User: How does a binder hold on to a sheet where small hydrophobic side chains lie among acidic ones? The target is Protein oar from Corallococcus, and the design is a 63-residue minibinder.

Target: MRFLFHALPLLGVLLASAPTSARSDSAIFGTVIDVVTRKPMGDVVISLTSPSLQKNEEVTTTDAQGNFRIGHLPPGQYTLRVEFVAYRMYQREDLQLREGRSLRARVELAPEPDQSLIEFIGH

Starting binder: SLRFYIDLIREARPGGKIPLIPYVLRKVGEQIAEGRASEIDEDELEELIELIERVLEEAARAQ

Predicted structure:
Amino acid sequence: MRFLFHALPLLGVLLASAPTSARSDSAIFGTVIDVVTRKPMGDVVISLTSPSLQKNEEVTTTDAQGNFRIGHLPPGQYTLRVEFVAYRMYQREDLQLREGRSLRARVELAPEPDQSLIEFIGH
Amino acid sequence: SLRFYIDLIREARPGGKIPLIPYVLRKVGEQIAEGRASEIDEDELEELIELIERVLEEAARAQ
Repeated sequence: MRFLFHALPLLGVLLASAPTSARSDSAIFGTVIDVVTRKPMGDVVISLTSPSLQKNEEVTTTDAQGNFRIGHLPPGQYTLRVEFVAYRMYQREDLQLREGRSLRARVELAPEPDQSLIEFIGH
Repeated sequence: SLRFYIDLIREARPGGKIPLIPYVLRKVGEQIAEGRASEIDEDELEELIELIERVLEEAARAQ
């Protein structure tokens, strides 16, 4: 009888699955830096899209230390998009989030070069 | 809906409001370009524009 309480917490008492952990919250989090200066970038727009999201997207901004976190994410495949004015957009489409797990992304943003120079050279 | 973008800007911390403006304008513009302009509520659009103007005015004064 005693080992049953240690091995299988509260199976008979909780109608839903046990409140087994507040850590069942899955998150995507990380940092954003300027690739040239190596300084953290605050107020950068972070967005996530996924077929697993009930709404079209999740959006936040980085703090002054360049940190961001988007929690309460269902498991699935995510596209991370990172945007800031005068910087090239960063995107990753291969983020696989597993139940009860979190992903850390370390994002390096490059300043947008002179747009006229790019068109002149890249065409 | 535009309500999502209005709330996103309003609830953002002060430093985050300015960077959100180009993001929101791009999302609305994409909706129009996709031929879904009829899904835009005119009252919400006016509210969004007024909110953006207020954010820009506050930023200009805080220099």

Model: It has to cover target V45 and V59 while leaving the carboxylates of D43, E57 and E83 with water or polar partners. Every structure and binding outcome here is computed, not measured. Each variant is built on the best design so far, called the template.

User: Does R26Q weaken or strengthen the binder's grip?

Model: It is predicted to weaken it. Binder R26, in helix 2, forms a salt bridge with target E83, though it also lies near the positive target R81. The glutamine variant has no reliable placement, suggesting that the attraction outweighs the repulsion.

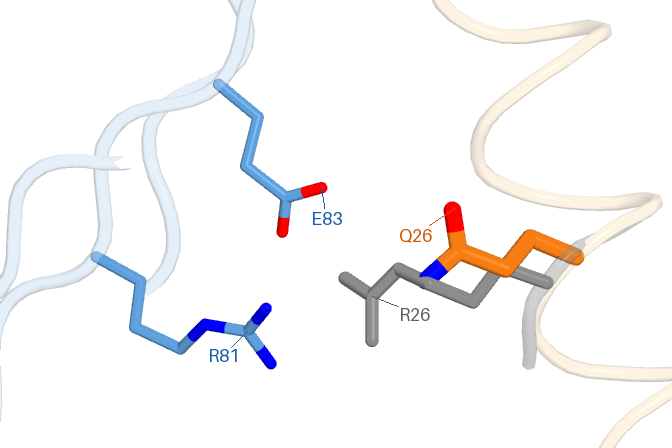
R26Q beside target R81 and E83, with the old side chain gray, the new one orange and target residues blue. Throughout, dashed lines are the polar contacts of just the one model drawn; a bond that most other predictions lack is treated as absent in the text.

User: Is binding stronger or weaker with G15S+Y23L?

Model: Weaker, by prediction. In binder helix 2, G15 only grazes target D43, while Y23 rests on V45, S47 and V59 and hydrogen-bonds to E57. No convincing complex emerges. Losing tyrosine's ring and hydroxyl is a plausible cause, but the swaps cannot be separated.

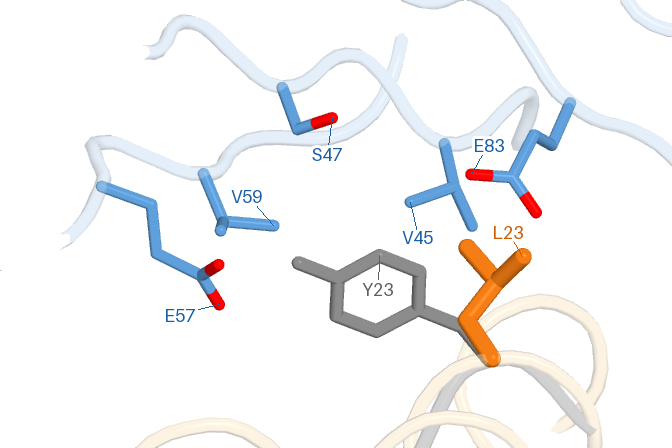
Y23L overlaid on the template's pose, with target V45, S47, E57 and V59.

User: Is F4L+Y23A going to bind worse?

Model: Yes, it is expected to. Binder F4, in helix 1, lies against target E57 and V59, which binder Y23 also touches. With both rings gone, the binder's position is uncertain, perhaps because too little remains to cover that patch.

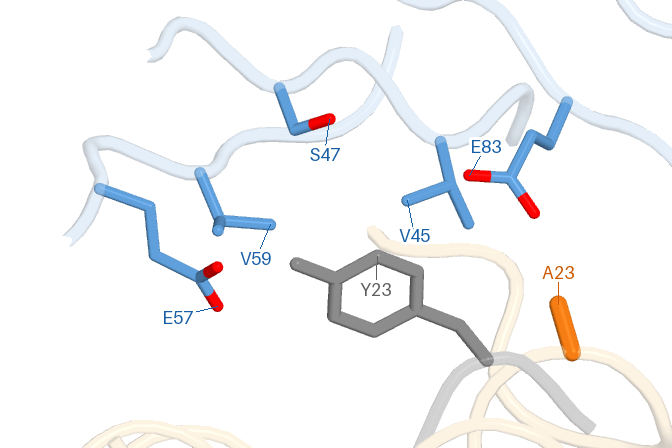
Y23A laid onto the template's pose near target V45, S47, E57 and V59.

User: Is F4K worse at binding than the template?

Model: No, the predictions are comparable, and the template stays. Lysine gives up the ring's packing on target E57 and V59 and just brushes K55 and E57. That ring therefore seems dispensable.

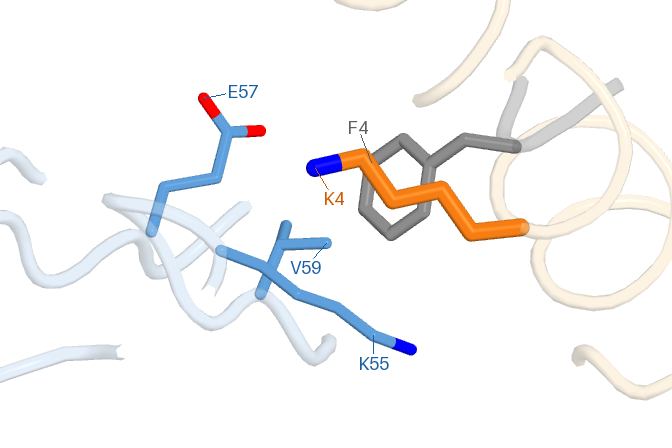
F4K with target K55, E57 and V59.

User: What happens to binding with L8W?

Model: Predicted binding goes down. Binder L8, in helix 1, sits against target V59, and the tryptophan variant cannot be placed with confidence. Its double ring may be too bulky for the space.

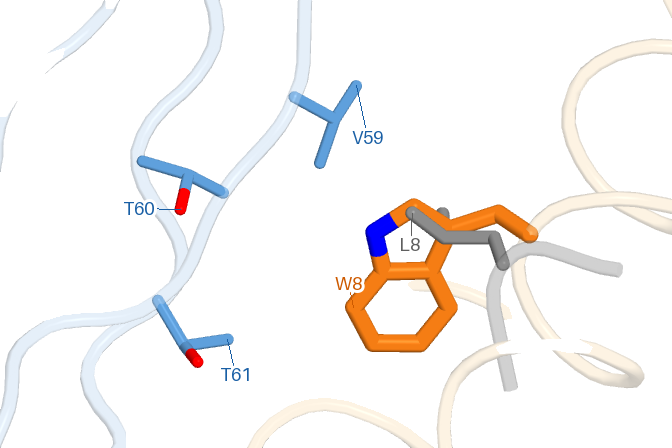
L8W superimposed on the template's pose, beside target V59, T60 and T61.

User: Is binding preserved with R13P?

Model: No, computed binding is reduced. From a binder loop, R13 makes a salt bridge with target D43 and touches D63. The variant has no dependable pose. Proline offers neither charge nor a hydrogen-bond donor, and it may also distort the loop.

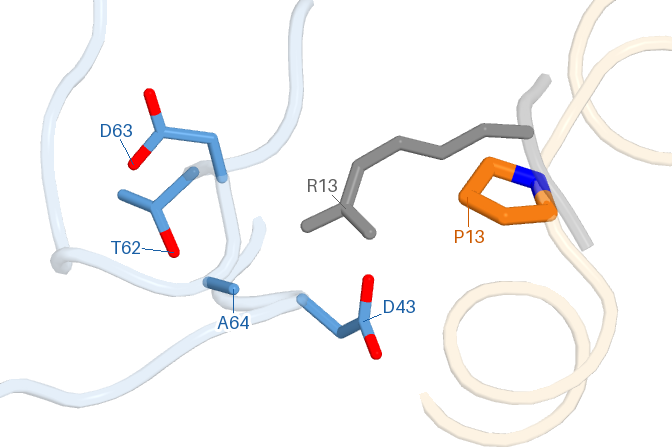
R13P with target D43, T62, D63 and A64.

User: Does G16N+K27G strengthen or weaken the grip?

Model: It weakens the modelled grip. In binder helix 2, the G16 backbone hydrogen-bonds to target D43, and K27 pairs with target E57. The variant's contacts are unresolved. Asparagine might crowd the sheet, while glycine removes a charge and may loosen the helix, so either could be responsible.

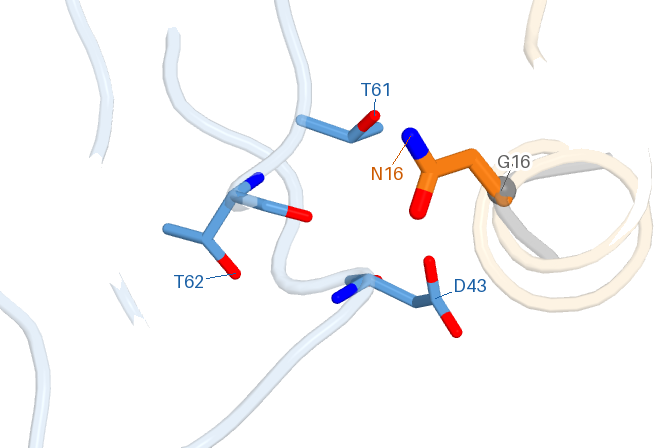
G16N overlaid on the template's pose, with target D43, T61 and T62.

User: Which word fits the binding of R26P, stronger or weaker?

Model: Weaker, in the prediction, with no trustworthy pose. Like glutamine, proline cannot keep the salt bridge to target E83. It also lacks the backbone NH that helices use for internal hydrogen bonds, which may add to the cost.

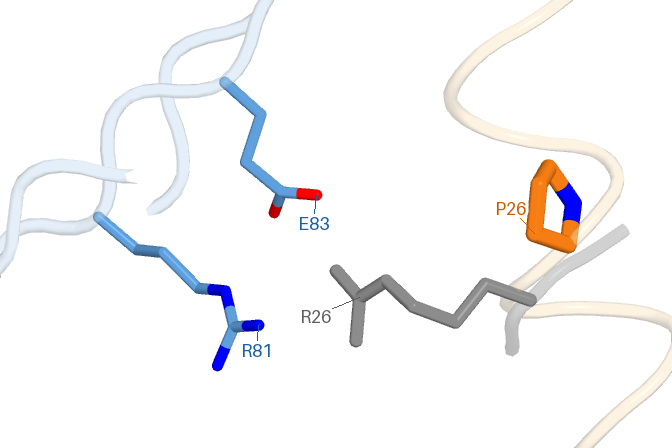
R26P laid onto the template's pose near target R81 and E83.

User: Will L20A+Y23F bind the target worse?

Model: Yes, it is predicted to. Binder L20, in helix 2, covers target V45 and T61, and alanine has much less reach. Phenylalanine keeps the ring of binder Y23 but drops the hydroxyl that can bond to target E57. No clear pose results, and either loss could matter. The starting design remains the template.

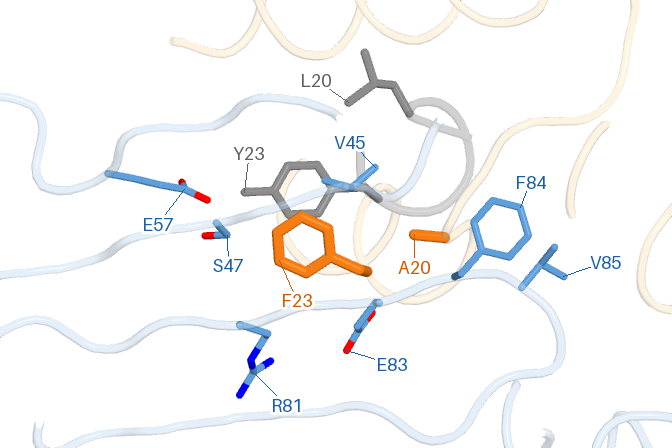
L20A+Y23F with target residues including V45, S47, E57 and E83.

User: Is P22I a worse binder than the template?

Model: No, it is predicted to be far better, and it becomes the template. Neither side chain at this helix 2 position touches the target steadily, though binder Y23 gains packing on target E83. The contacts hardly explain so large a gain. Removing a proline may let the helix form more regularly and present its neighbors better.

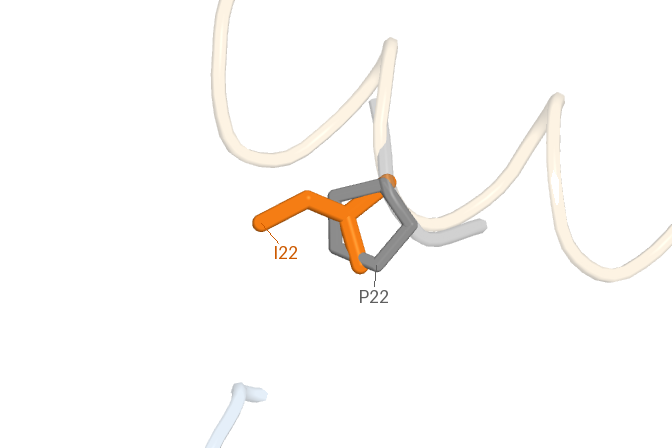
P22I, with no target residue near enough to draw.

User: What does G16A do to binding?

Model: Predicted binding goes up, and the swap is kept. Alanine retains the backbone hydrogen bond to target D43 and adds packing against D43 and T61, while binder P19 loses its D43 contact. The methyl group probably fills a small gap, and alanine also favors a helix more than glycine does.

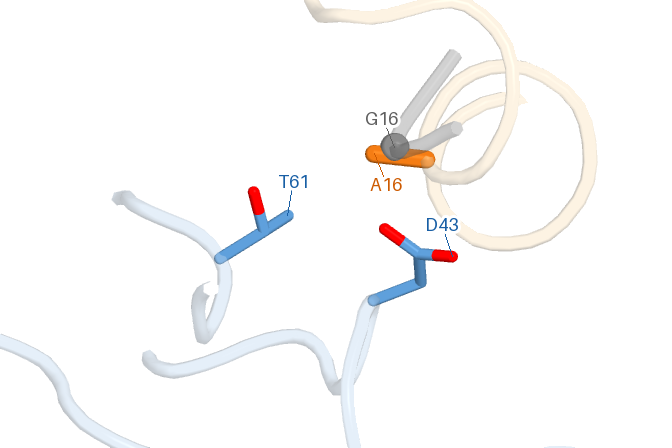
G16A with target D43 and T61.

User: Does P19Q+S38G preserve binding?

Model: It preserves and improves computed binding, so both swaps join the template. In helix 2, binder P19 touches target F84, whereas glutamine lies against D43, F84 and V85 and hydrogen-bonds to the V85 backbone. Binder Y5 and Y23 also gain packing on target E57, and binder R13 on target A64. Position 38, in a binder loop, has no lasting contact before or after. Glutamine looks the likelier contributor, but no variant isolates it.

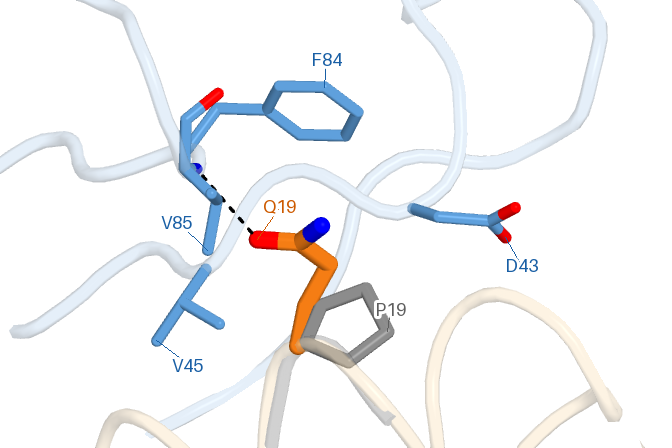
P19Q with target D43, V45, F84 and V85.

User: Does Y23I weaken or strengthen the hold?

Model: It greatly weakens the predicted hold. Isoleucine still touches target V45 and E83 but loses tyrosine's packing and hydrogen bond with E57. Binder Y5 also stops packing there. Hydrophobic contact alone seems insufficient at a position spanning both valine and glutamate.

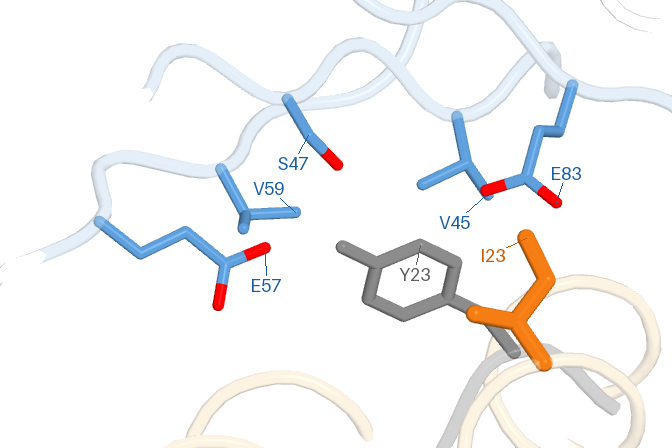
Y23I with target V45, S47, E57, V59 and E83.

User: Stronger or weaker with L8I?

Model: Neither, as predicted binding is about equal, and the template keeps leucine. Both isomers rest on target V59, although binder Y23 loses its packing on target E57. Given the tryptophan result, size may matter more here than branching.

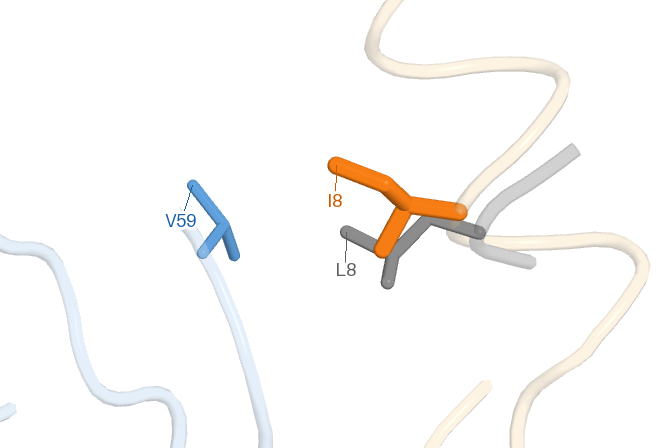
L8I beside target V59.

User: Is R13S going to bind worse?

Model: No, it is expected to bind about equally, so the template is unchanged. Arginine's salt bridge to target D43 and contact with A64 give way to a serine hydrogen bond with D43. A neutral donor apparently suffices.

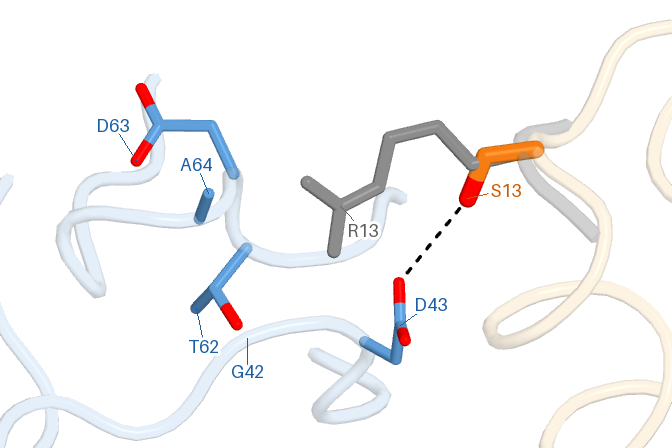
R13S with target G42, D43, T62, D63 and A64.

User: Is R13F worse at binding than the template?

Model: Yes, far worse by prediction. Phenylalanine has no steady contact to replace those with target D43 and A64. Binder A16 also loses its backbone bond to target D43, and binder Y5 its bond and packing with target E57. Together with proline and serine, this suggests that the loop needs a polar link to D43.

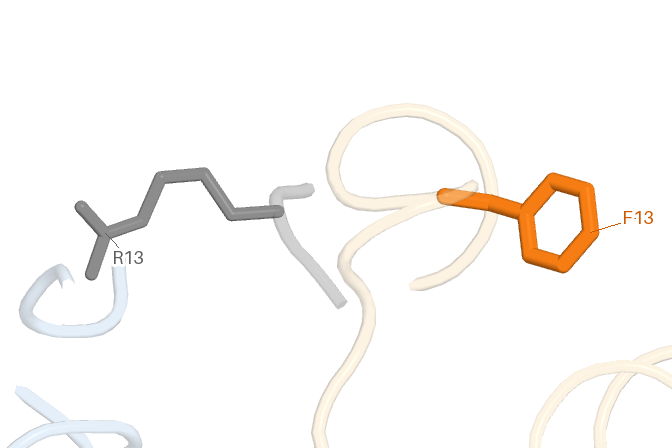
R13F with the old binder laid onto the new pose and no target residue close enough to show.

User: What happens to binding with L20K?

Model: It is predicted to fall sharply. Leucine covers target V45 and T61, while the lysine variant finds no credible placement. Burying a charge against that uncharged surface probably costs too much lost hydration.

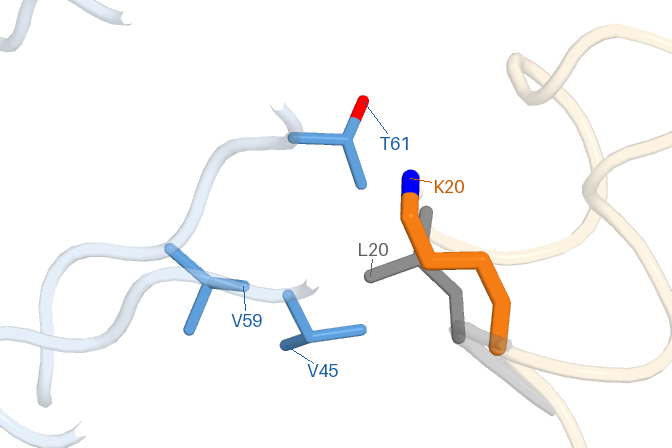
L20K with target V45, V59 and T61.

User: Is binding preserved in Q19N+L20R?

Model: No, modelled binding is greatly reduced, and the pose is uncertain. Asparagine may be too short for glutamine's bond to the target V85 backbone, and arginine puts a charge where leucine meets target V45 and T61. The lysine result makes arginine suspect, but the shares are unknown.

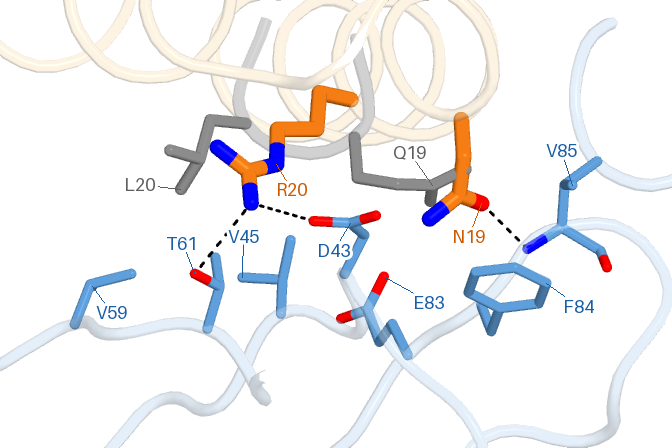
Q19N+L20R with target residues including D43, V45, T61, F84 and V85.

User: Which design comes out best overall?

Model: The one carrying G16A+P19Q+P22I+S38G, which is predicted to bind far better than the start. Its interface is modelled with confidence, and in it binder I22 does touch target V85.

Final binder: SLRFYIDLIREARPGAKIQLIIYVLRKVGEQIAEGRAGEIDEDELEELIELIERVLEEAARAQ

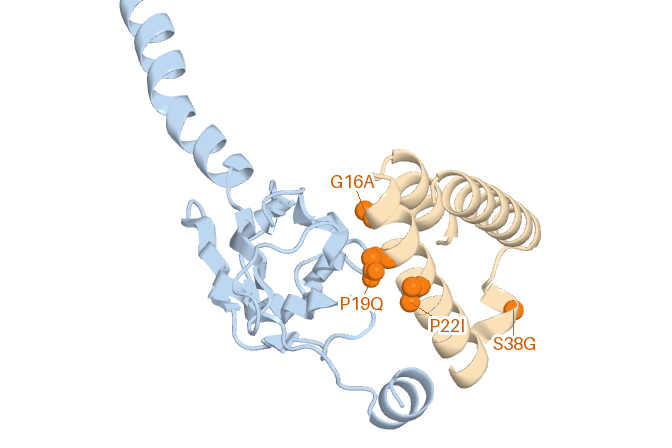
The whole final complex, with the target pale blue, the binder pale orange and side chains that differ from the start as orange spheres.

User: What does this target want from a binder?

Model: The predictions favor an interface carried by binder helix 2, without proline at 19, 22 or 26. They favor a small alanine at 16 against target D43 and T61, glutamine at 19 reaching the V85 backbone, leucine at 20 over V45 and T61, and isoleucine at 22. Tyrosine at 23 suits the span from target V45 to E57, and arginine at 26 supplies a positive partner for E83.

Outside that helix, they favor a hydrogen-bond donor at binder 13, arginine or serine, for target D43, and a medium aliphatic side chain at binder 8 for target V59. Binder 4 tolerates losing its ring. The changes to avoid in the binder are a positive charge at 20, tryptophan's bulk at 8, a nonpolar residue at 13, an aliphatic replacement at 23 and loss of the charge at 26.